User: What surface does this nanobody cover on its target, a putative phage protein from Lactococcus?

Target: MTQLSSSSLLHPEAPQEPTGVTLNKTTLTLAVGAKETLTASVEPVDAEDKTVTWSSSDETIATVSAEGEVEIIAEGLANIIASTVNGKTATCAVTGSAA

Starting nanobody: QVQLVESGGGLVQPGGRLRLSCAASGFDFSYYVAQWYRQSPGTERELVAAINEDGSLTDYGDSVKGRFTISRDNAKTTVYLEMNSLKPEDTATYYCSAVDQYGMYWGRGTQVTVSS

Modelled complex:
Amino acid sequence: MTQLSSSSLLHPEAPQEPTGVTLNKTTLTLAVGAKETLTASVEPVDAEDKTVTWSSSDETIATVSAEGEVEIIAEGLANIIASTVNGKTATCAVTGSAA
Amino acid sequence: QVQLVESGGGLVQPGGRLRLSCAASGFDFSYYVAQWYRQSPGTERELVAAINEDGSLTDYGDSVKGRFTISRDNAKTTVYLEMNSLKPEDTATYYCSAVDQYGMYWGRGTQVTVSS
């Protein structure tokens, strides 16, 4: 007897992988020297690994800490990117203005 | 109805030029940062250029700096990407976006192909 194909496989509930990430702000304008923390929300709420990695398109304009704290280094425009373990991303366009 | 519609893509030889346009409608474009992204199959979407709300500040990806120029005309609700000295590695689908502190709008993309 041939085994039933995929319908007979044991499929325990697999851990949820991230399907997306959202930021509390998608643009941000701050004076040089100012700081603000961005908050990332990983979907779905029951995702197994909700770790977010932060990066900046131009660290000479704006930096971001491992916790999502943005600091404005100079006048200009840069993008701050939040990334999930499986490569879902969200961005915040950050403008540094004169103090 | 919010829309962003890209145009101006096509096939071009290396060293060539293209001008992309992105027409915005259904919202007040002047309150939005405008951006160009690109993506090739199997790669992550990459920021190419960004321009702030009044057009006074720009940001470029390192690989396009000096070759590409972003600009906007808020009276025409349009953002542009002038692409010069095109290379095969610039081949991608180019997407326009408009972003404010609450969210992003995306266009459907226009294909740019640079091949000899």
């Amino acid at each position: 007897m041939t085994q039933l194909s995929s319908s007979s496989l044991l499929h325990p509930e697999a851990p949820q992988e991230p399907t997306g990430v959202t930021l509390n702000k998608t643009t941000l304008t701050l004076a040089v020297g100012a700081k603000e923390t961005l908050t990332a929300s990983v979907e779905p709420v029951d995702a197994e690994d909700k770790t977010v990695t932060w990066s900046s398109s131009d660290e000479t304009i704006a930096t971001v800490s491992a916790e999502g704290e943005v600091e404005i280094i100079a006048e200009g425009l840069a993008n701050i990117i939040a990334s999930t373990v499986n490569g879902k991303t969200a961005t915040c366009a950050v403008t540094g203005s004169a103090a | 109805q919010v829309q962003l519609v890209e145009s101006g893509g096509g096939l071009v030889q290396p060293g060539g030029r293209l001008r992309l346009s992105c027409a915005a409608s259904g919202f007040d474009f002047s309150y939005y940062v405008a951006q160009w992204y690109r993506q090739s199959p199997g790669t992550e979407r990459e920021l190419v250029a960004a321009i702030n709300e009044d057009g006074s500040l720009t940001d470029y990806g390192d690989s396009v700096k000096g070759r590409f120029t972003i600009s906007r005309d808020n009276a025409k609700t349009t953002v542009y990407l002038e692409m010069n000295s095109l290379k095969p590695e610039d081949t991608a689908t180019y997407y326009c976006s408009a972003v404010d502190q609450y969210g992003m709008y995306w266009g459907r993309g226009t294909q740019v192909t640079v091949s000899s």

Expert: It covers a patch of strands and neighboring loops, including the target's Thr26, Thr27, Ser57, Gly76, Leu77, Asn79, Thr91 and Ala93. Numbering is sequential along each chain, with no antibody scheme. Every structure and binding verdict here comes from computation rather than experiment.

User: What happens with Tyr31→Asp and Gln101→Glu in the binder?

Expert: Tyr31 in CDR1 has no lasting target contact, while Gln101 in CDR3 has a backbone hydrogen bond with target Thr27. The mutant is predicted to bind better and becomes the current lead. Asp31 also lacks a lasting contact, but Glu101 makes backbone hydrogen bonds to both Thr26 and Thr27 of the target. That may anchor the loop better, though neither mutation can be credited alone.

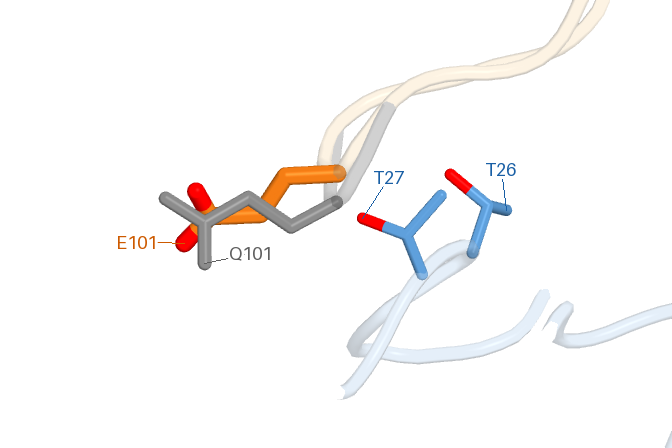
Gln101→Glu beside target Thr26 and Thr27, with the old side chain gray, the new one orange and target residues blue. Throughout, dashed lines are the polar contacts of just the one model drawn; the text goes by what most predictions agree on, which may be fewer bonds.

User: And Ile51→Val?

Expert: Ile51 in CDR2 only grazes target Leu77. Predicted affinity is higher with valine, so this mutation joins the current lead. Val51 grazes the same residue, leaving the gain unexplained by contacts.

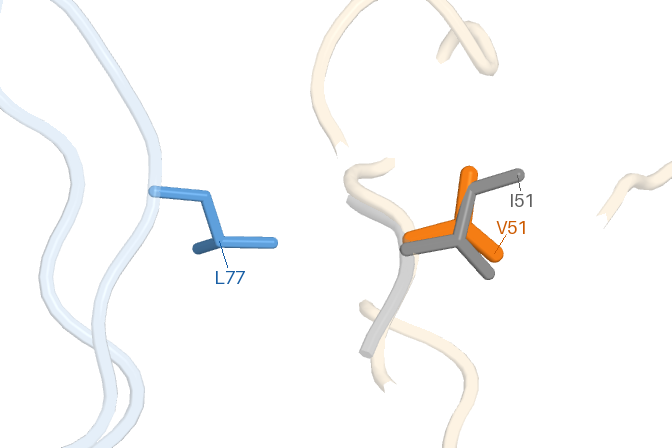
Ile51→Val near target Leu77.

User: What about Leu57→Phe?

Expert: Leu57 in CDR2 rests against target Gly76 and Leu77. The mutant scores far below the current lead. The ring additionally reaches target Glu75 and Thr95, but binder Asp59 loses its hydrogen bond to the backbone of target Asn79. In this background, accommodating the ring may disturb that bond.

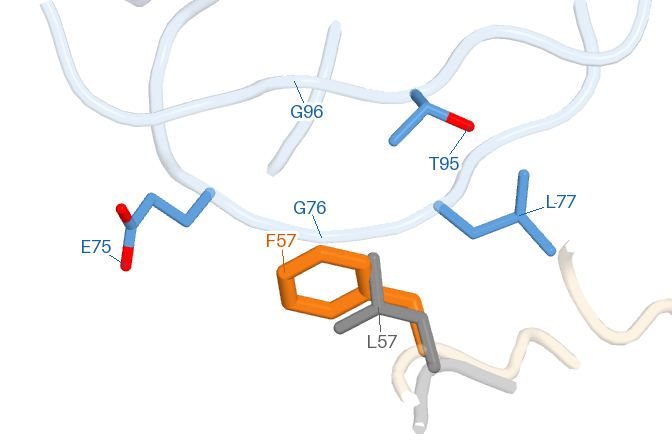
Leu57→Phe among target Glu75, Gly76, Leu77 and Thr95.

User: How does Val51→Leu fare?

Expert: Val51 lightly brushes target Leu77. Leucine is predicted to be very harmful. Its own contact is just as faint, but the interface rearranges: binder Tyr37 gains a hydrogen bond to target Asn79, while binder Glu44 loses its salt bridge to target Lys88 and binder Asp59 its bond to the Asn79 backbone. A side chain larger than valine may shift how CDR2 sits.

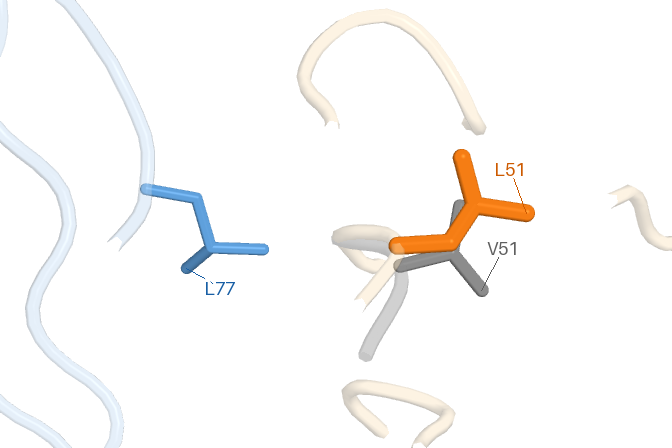
Val51→Leu next to target Leu77.

User: What do Leu57→Ser and Tyr102→Arg do together?

Expert: Leu57 lies against target Gly76 and Leu77, and Tyr102 in CDR3 skims target Thr26. The pair is predicted to destabilize the complex severely. No reliable binding pose emerges, so new contacts cannot be read. Lost nonpolar packing is one possible cause, inseparable here from the added charge.

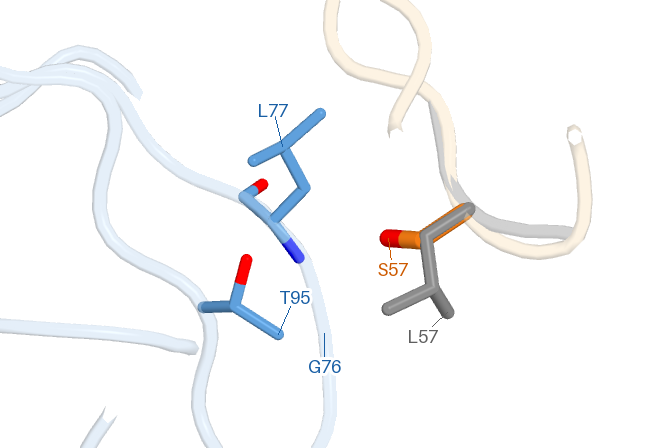
Leu57→Ser overlaid on the earlier pose, with target Gly76, Leu77 and Thr95.

User: And Asp100→Phe?

Expert: Asp100 in CDR3 makes a backbone hydrogen bond to target Thr26. Predicted affinity is far lower, and the mutant's placement is uncertain. Phenylalanine has the same backbone groups, so perhaps the small, charged aspartate supports a loop shape that a bulky ring does not.

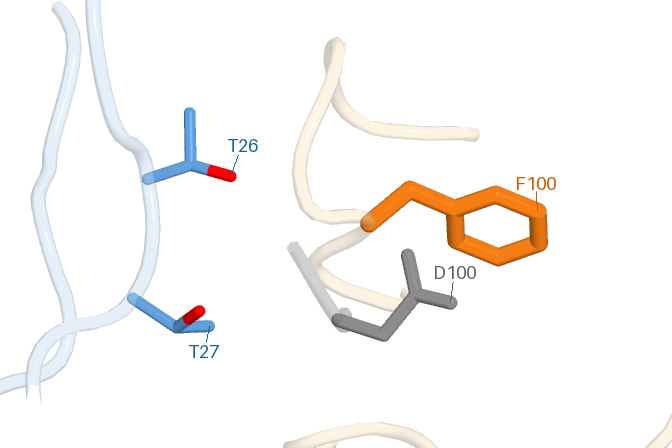
Asp100→Phe beside target Thr26 and Thr27.

User: What does Leu57→Val do?

Expert: Leu57 covers target Gly76 and Leu77. This mutant is predicted to bind much worse, with no dependable pose. Valine is still nonpolar, but it is shorter and branches nearer the backbone, so it may not reach that surface.

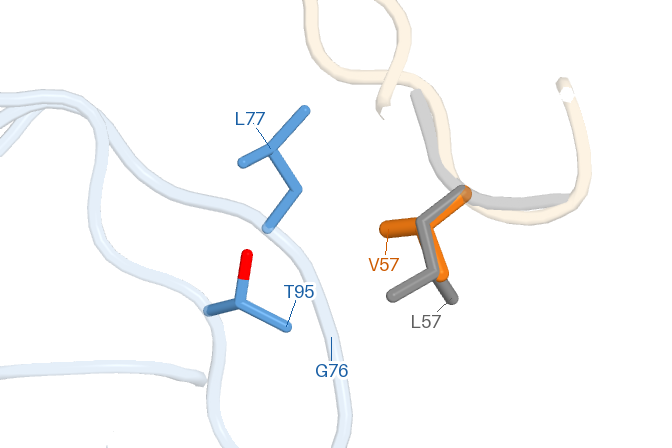
Leu57→Val laid onto the earlier pose near target Gly76, Leu77 and Thr95.

User: How about Val33→Ser with Met104→Asn?

Expert: Val33 in CDR1 sits against target Ala93, while Met104 in CDR3 has no persistent target contact. The mutant scores far below the current lead and cannot be placed reliably. Serine may be a poor partner for alanine's methyl group, although Asn104 could also contribute.

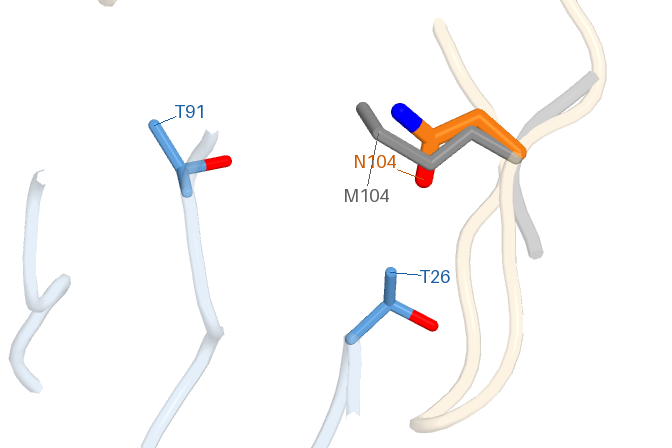
Met104→Asn overlaid on the earlier pose, with target Thr26 and Thr91.

User: And Val99→Ile with Glu101→Tyr?

Expert: Val99 in CDR3 presses against target Thr26 and Thr27, which Glu101 only brushes in the current lead's model. Together the mutations are predicted to be very harmful, leaving the pose unresolved. Both add bulk, which might crowd the loop against the threonines.

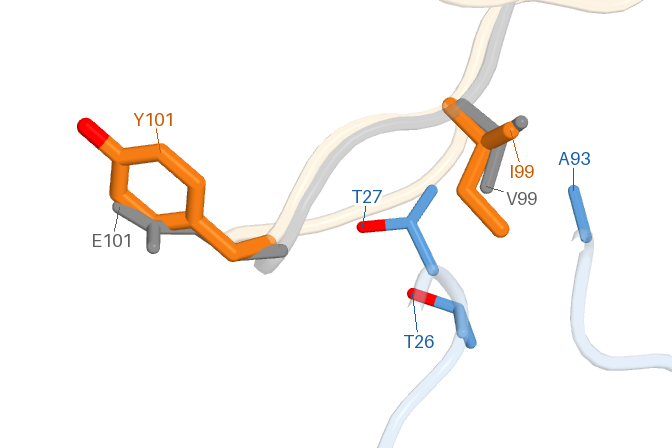
Val99→Ile and Glu101→Tyr on the earlier pose, beside target Thr26, Thr27 and Ala93.

User: What happens with Leu57→Tyr?

Expert: Leu57 contacts target Gly76 and Leu77. With tyrosine, predicted affinity is much lower and no trustworthy pose appears. The long, hydroxyl-tipped ring may fit poorly in this background.

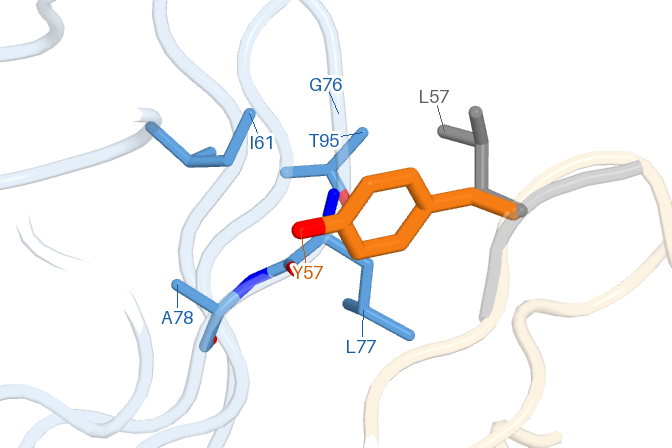
Leu57→Tyr on the earlier pose, among target Ile61, Gly76, Leu77, Ala78 and Thr95.

User: What about Glu101→Leu and Met104→Trp?

Expert: Glu101 skims target Thr26 and Thr27, and Met104 has no regular partner. The combination is predicted to destabilize the complex greatly, and its geometry is uncertain. Large hydrophobic side chains may suit this polar patch badly, but their effects are not separated.

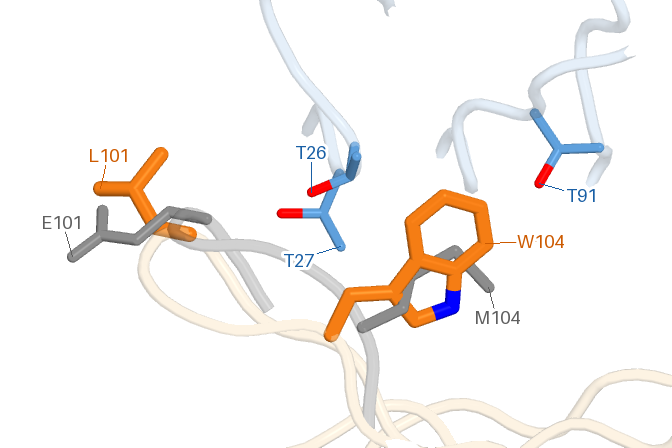
Glu101→Leu and Met104→Trp on the earlier pose, with target Thr26, Thr27 and Thr91.

User: How do Val33→Ala and Val99→Ala fare?

Expert: Val33 meets target Ala93, and Val99 leans on target Thr26 and Thr27. The mutant is predicted to bind far worse, without a credible pose. Trimming both valines may remove too much packing, though this pair cannot show which one matters.

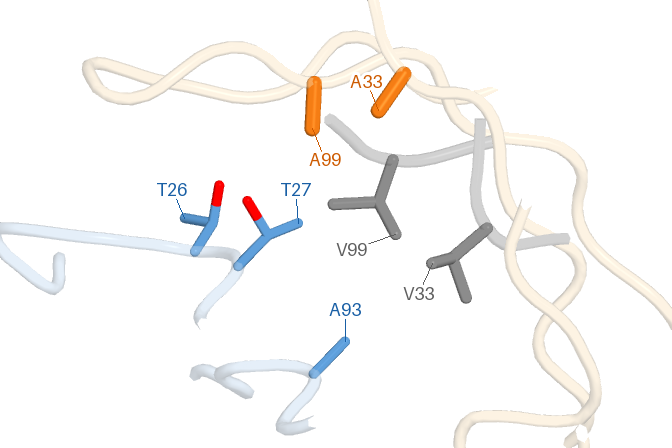
Val33→Ala and Val99→Ala near target Thr26, Thr27 and Ala93.

User: And Leu57→Ser with Asp100→Tyr?

Expert: Leu57 rests on target Gly76 and Leu77, and Asp100 has a backbone hydrogen bond with target Thr26. Predicted affinity is far lower, and the pose is too uncertain to interpret. Either lost packing in CDR2 or a ring distorting CDR3 could be responsible.

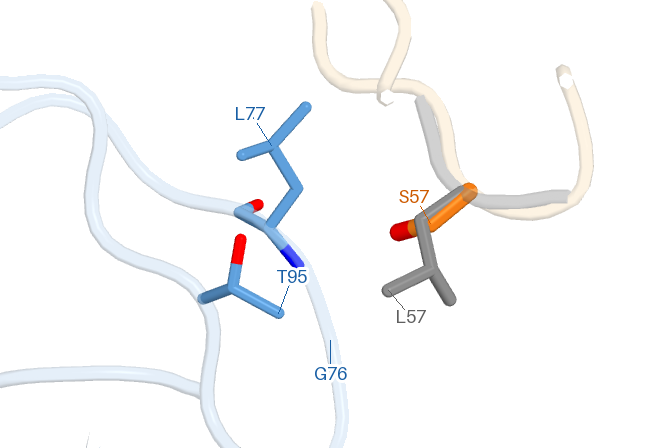
Leu57→Ser placed on the earlier pose, near target Gly76, Leu77 and Thr95.

User: What about Val99→Ala and Met104→Gln?

Expert: Val99 sits against target Thr26 and Thr27, while Met104 makes no lasting contact. This mutant scores far above the current lead and replaces it. Ala99 now just grazes those threonines, and Gln104 lightly touches target Thr26 and Thr91. A smaller residue and a polar one may let CDR3 settle against this hydroxyl-rich surface, though neither is isolated. Since Ala99 is acceptable here, Val33→Ala becomes the likelier culprit in the double-alanine mutant.

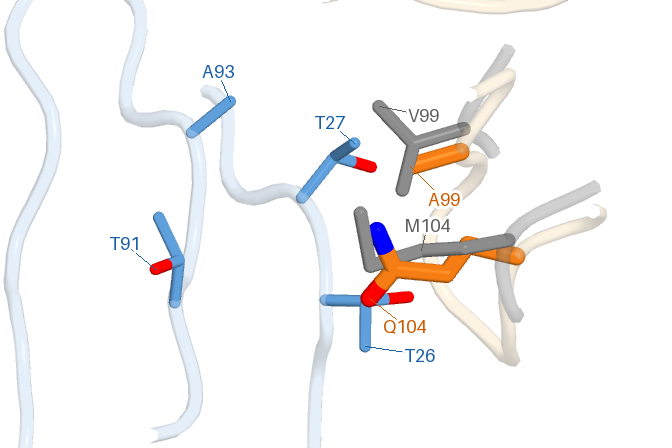
Val99→Ala and Met104→Gln beside target Thr26, Thr27, Thr91 and Ala93.

User: What does Glu101→Gly do?

Expert: In the current lead, Glu101 lies against target Lys25 and forms a salt bridge with it, alongside backbone hydrogen bonds to target Thr26 and Thr27. The mutant is predicted to bind worse. Glycine keeps backbone bonds to both threonines but cannot form the salt bridge. Binder Asp100 also loses its bonds to them, and new contacts from binder Ala99 and Tyr102 apparently do not compensate. The missing charge and a more flexible loop may both matter.

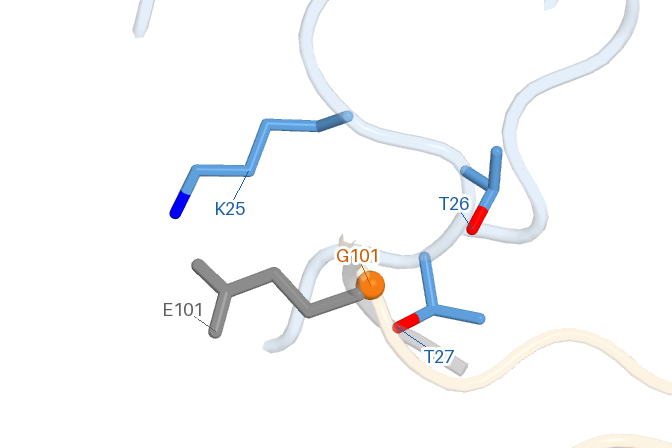
Glu101→Gly near target Lys25, Thr26 and Thr27.

User: How about Val51→Ile with Ala99→His?

Expert: Val51 skims target Leu77, and Ala99 brushes target Thr26 and Thr27. The pair is predicted to destabilize the complex strongly. Both new residues make only faint contacts, with His99 also reaching target Thr91, while binder Asp59 loses its bond to the backbone of target Asn79. Extra bulk at either position may nudge the binder out of place.

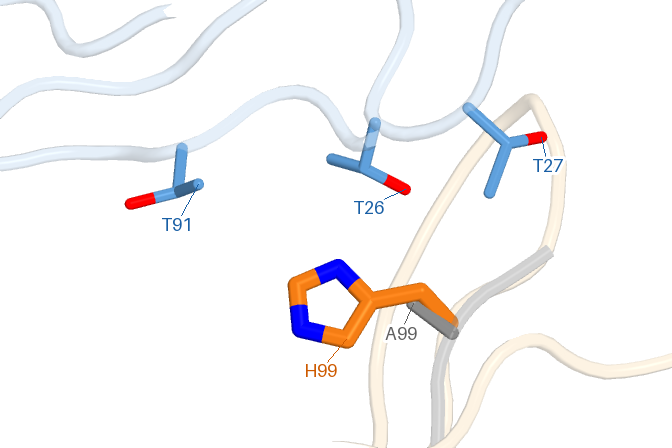
Ala99→His beside target Thr26, Thr27 and Thr91.

User: And Leu57→Phe with Gly103→His?

Expert: Leu57 rests on target Gly76, and Gly103 in CDR3 makes a backbone hydrogen bond to target Thr26. The combination is predicted to be harmless but scores about level, so the current lead stays. Phe57 spreads over target Glu75, Gly76, Leu77 and Thr95, His103 keeps the backbone bond, and binder Tyr102 gains contact with target Lys25. This time binder Asp59 keeps its bonds, which may explain why the ring is tolerated. Either His103 or the altered background could make the difference.

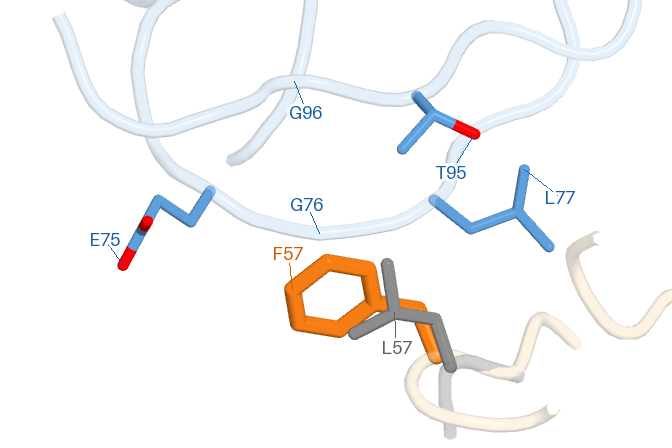
Leu57→Phe against target Glu75, Gly76, Leu77 and Thr95.

User: What happens with Ala50→Phe and Asp59→Ser?

Expert: Both are in CDR2. Ala50 grazes target Leu77 and Asn79. Asp59 hydrogen-bonds to target Ser57 and Asn79 and leans on Leu77, despite the like charge of target Asp58 nearby. The mutant scores far below the current lead, with no reliable pose. The ring may lack room, and serine may be too short to keep those bonds.

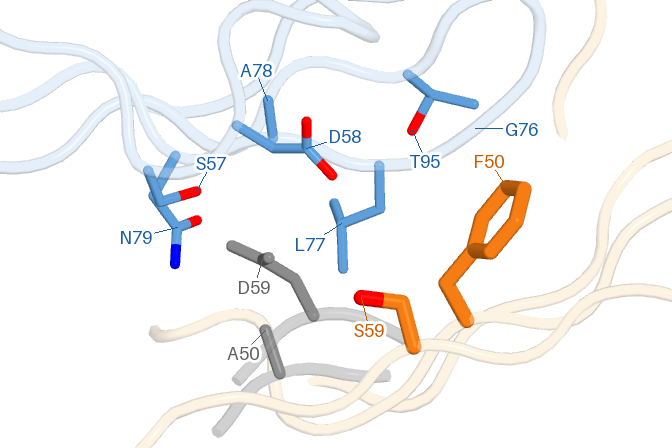
Ala50→Phe and Asp59→Ser among target Ser57, Asp58, Leu77 and Asn79.

User: How do Thr58→Pro and Gln104→Trp fare?

Expert: Thr58 in CDR2 lightly touches target Leu77, and Gln104 skims target Thr26 and Thr91. These mutations are predicted to be very harmful, and the placement is uncertain. Proline could distort the backbone beside binder Asp59, or tryptophan could crowd the threonines.

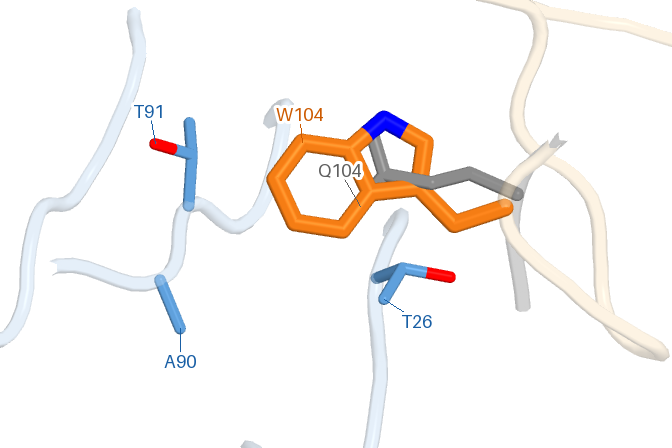
Gln104→Trp on the earlier pose, with target Thr26, Ala90 and Thr91.

User: Which design is best overall?

Expert: The one carrying Tyr31→Asp, Ile51→Val, Val99→Ala, Gln101→Glu and Met104→Gln. It is predicted to bind far better than the starting nanobody, with a confidently modelled interface.

Final nanobody: QVQLVESGGGLVQPGGRLRLSCAASGFDFSDYVAQWYRQSPGTERELVAAVNEDGSLTDYGDSVKGRFTISRDNAKTTVYLEMNSLKPEDTATYYCSAADEYGQYWGRGTQVTVSS

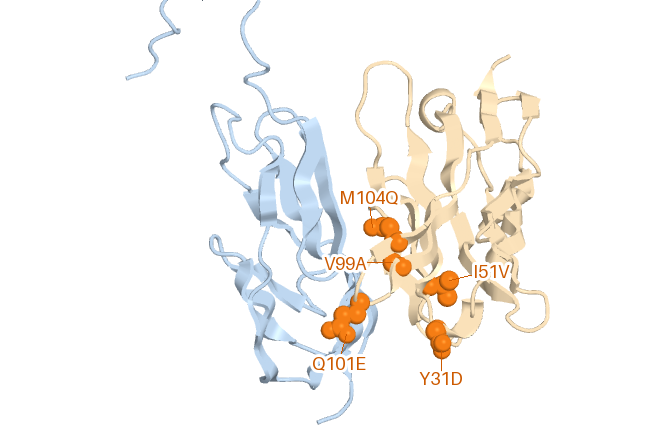
The final complex, with the target pale blue, the binder pale orange and the side chains that differ from the start as orange spheres.

User: What does this target want from a binder?

Expert: The predictions favor two polar anchors. Binder Asp100, Glu101 and Gly103 make backbone hydrogen bonds along target Thr26 and Thr27, with the acidic side chain at 101 pairing with target Lys25. Binder Asp59 bonds to target Ser57 and Asn79. Around these, nonpolar binder residues supply packing: Val33 on target Thr27 and Ala93, Leu47 on target Asn79, and Leu57 on target Gly76. Binder Glu44 adds a salt bridge to target Lys88, though positions 44 and 47 are untested.

They also favor valine at binder position 51, and a small alanine at 99 together with a polar glutamine at 104. They disfavor rings at 100, glycine at 101, and shorter residues or tyrosine at 57, where phenylalanine is tolerated only in one context. Shrinking Val33, replacing Asp59 and putting tryptophan at 104 also look risky, although that evidence comes only from paired mutations.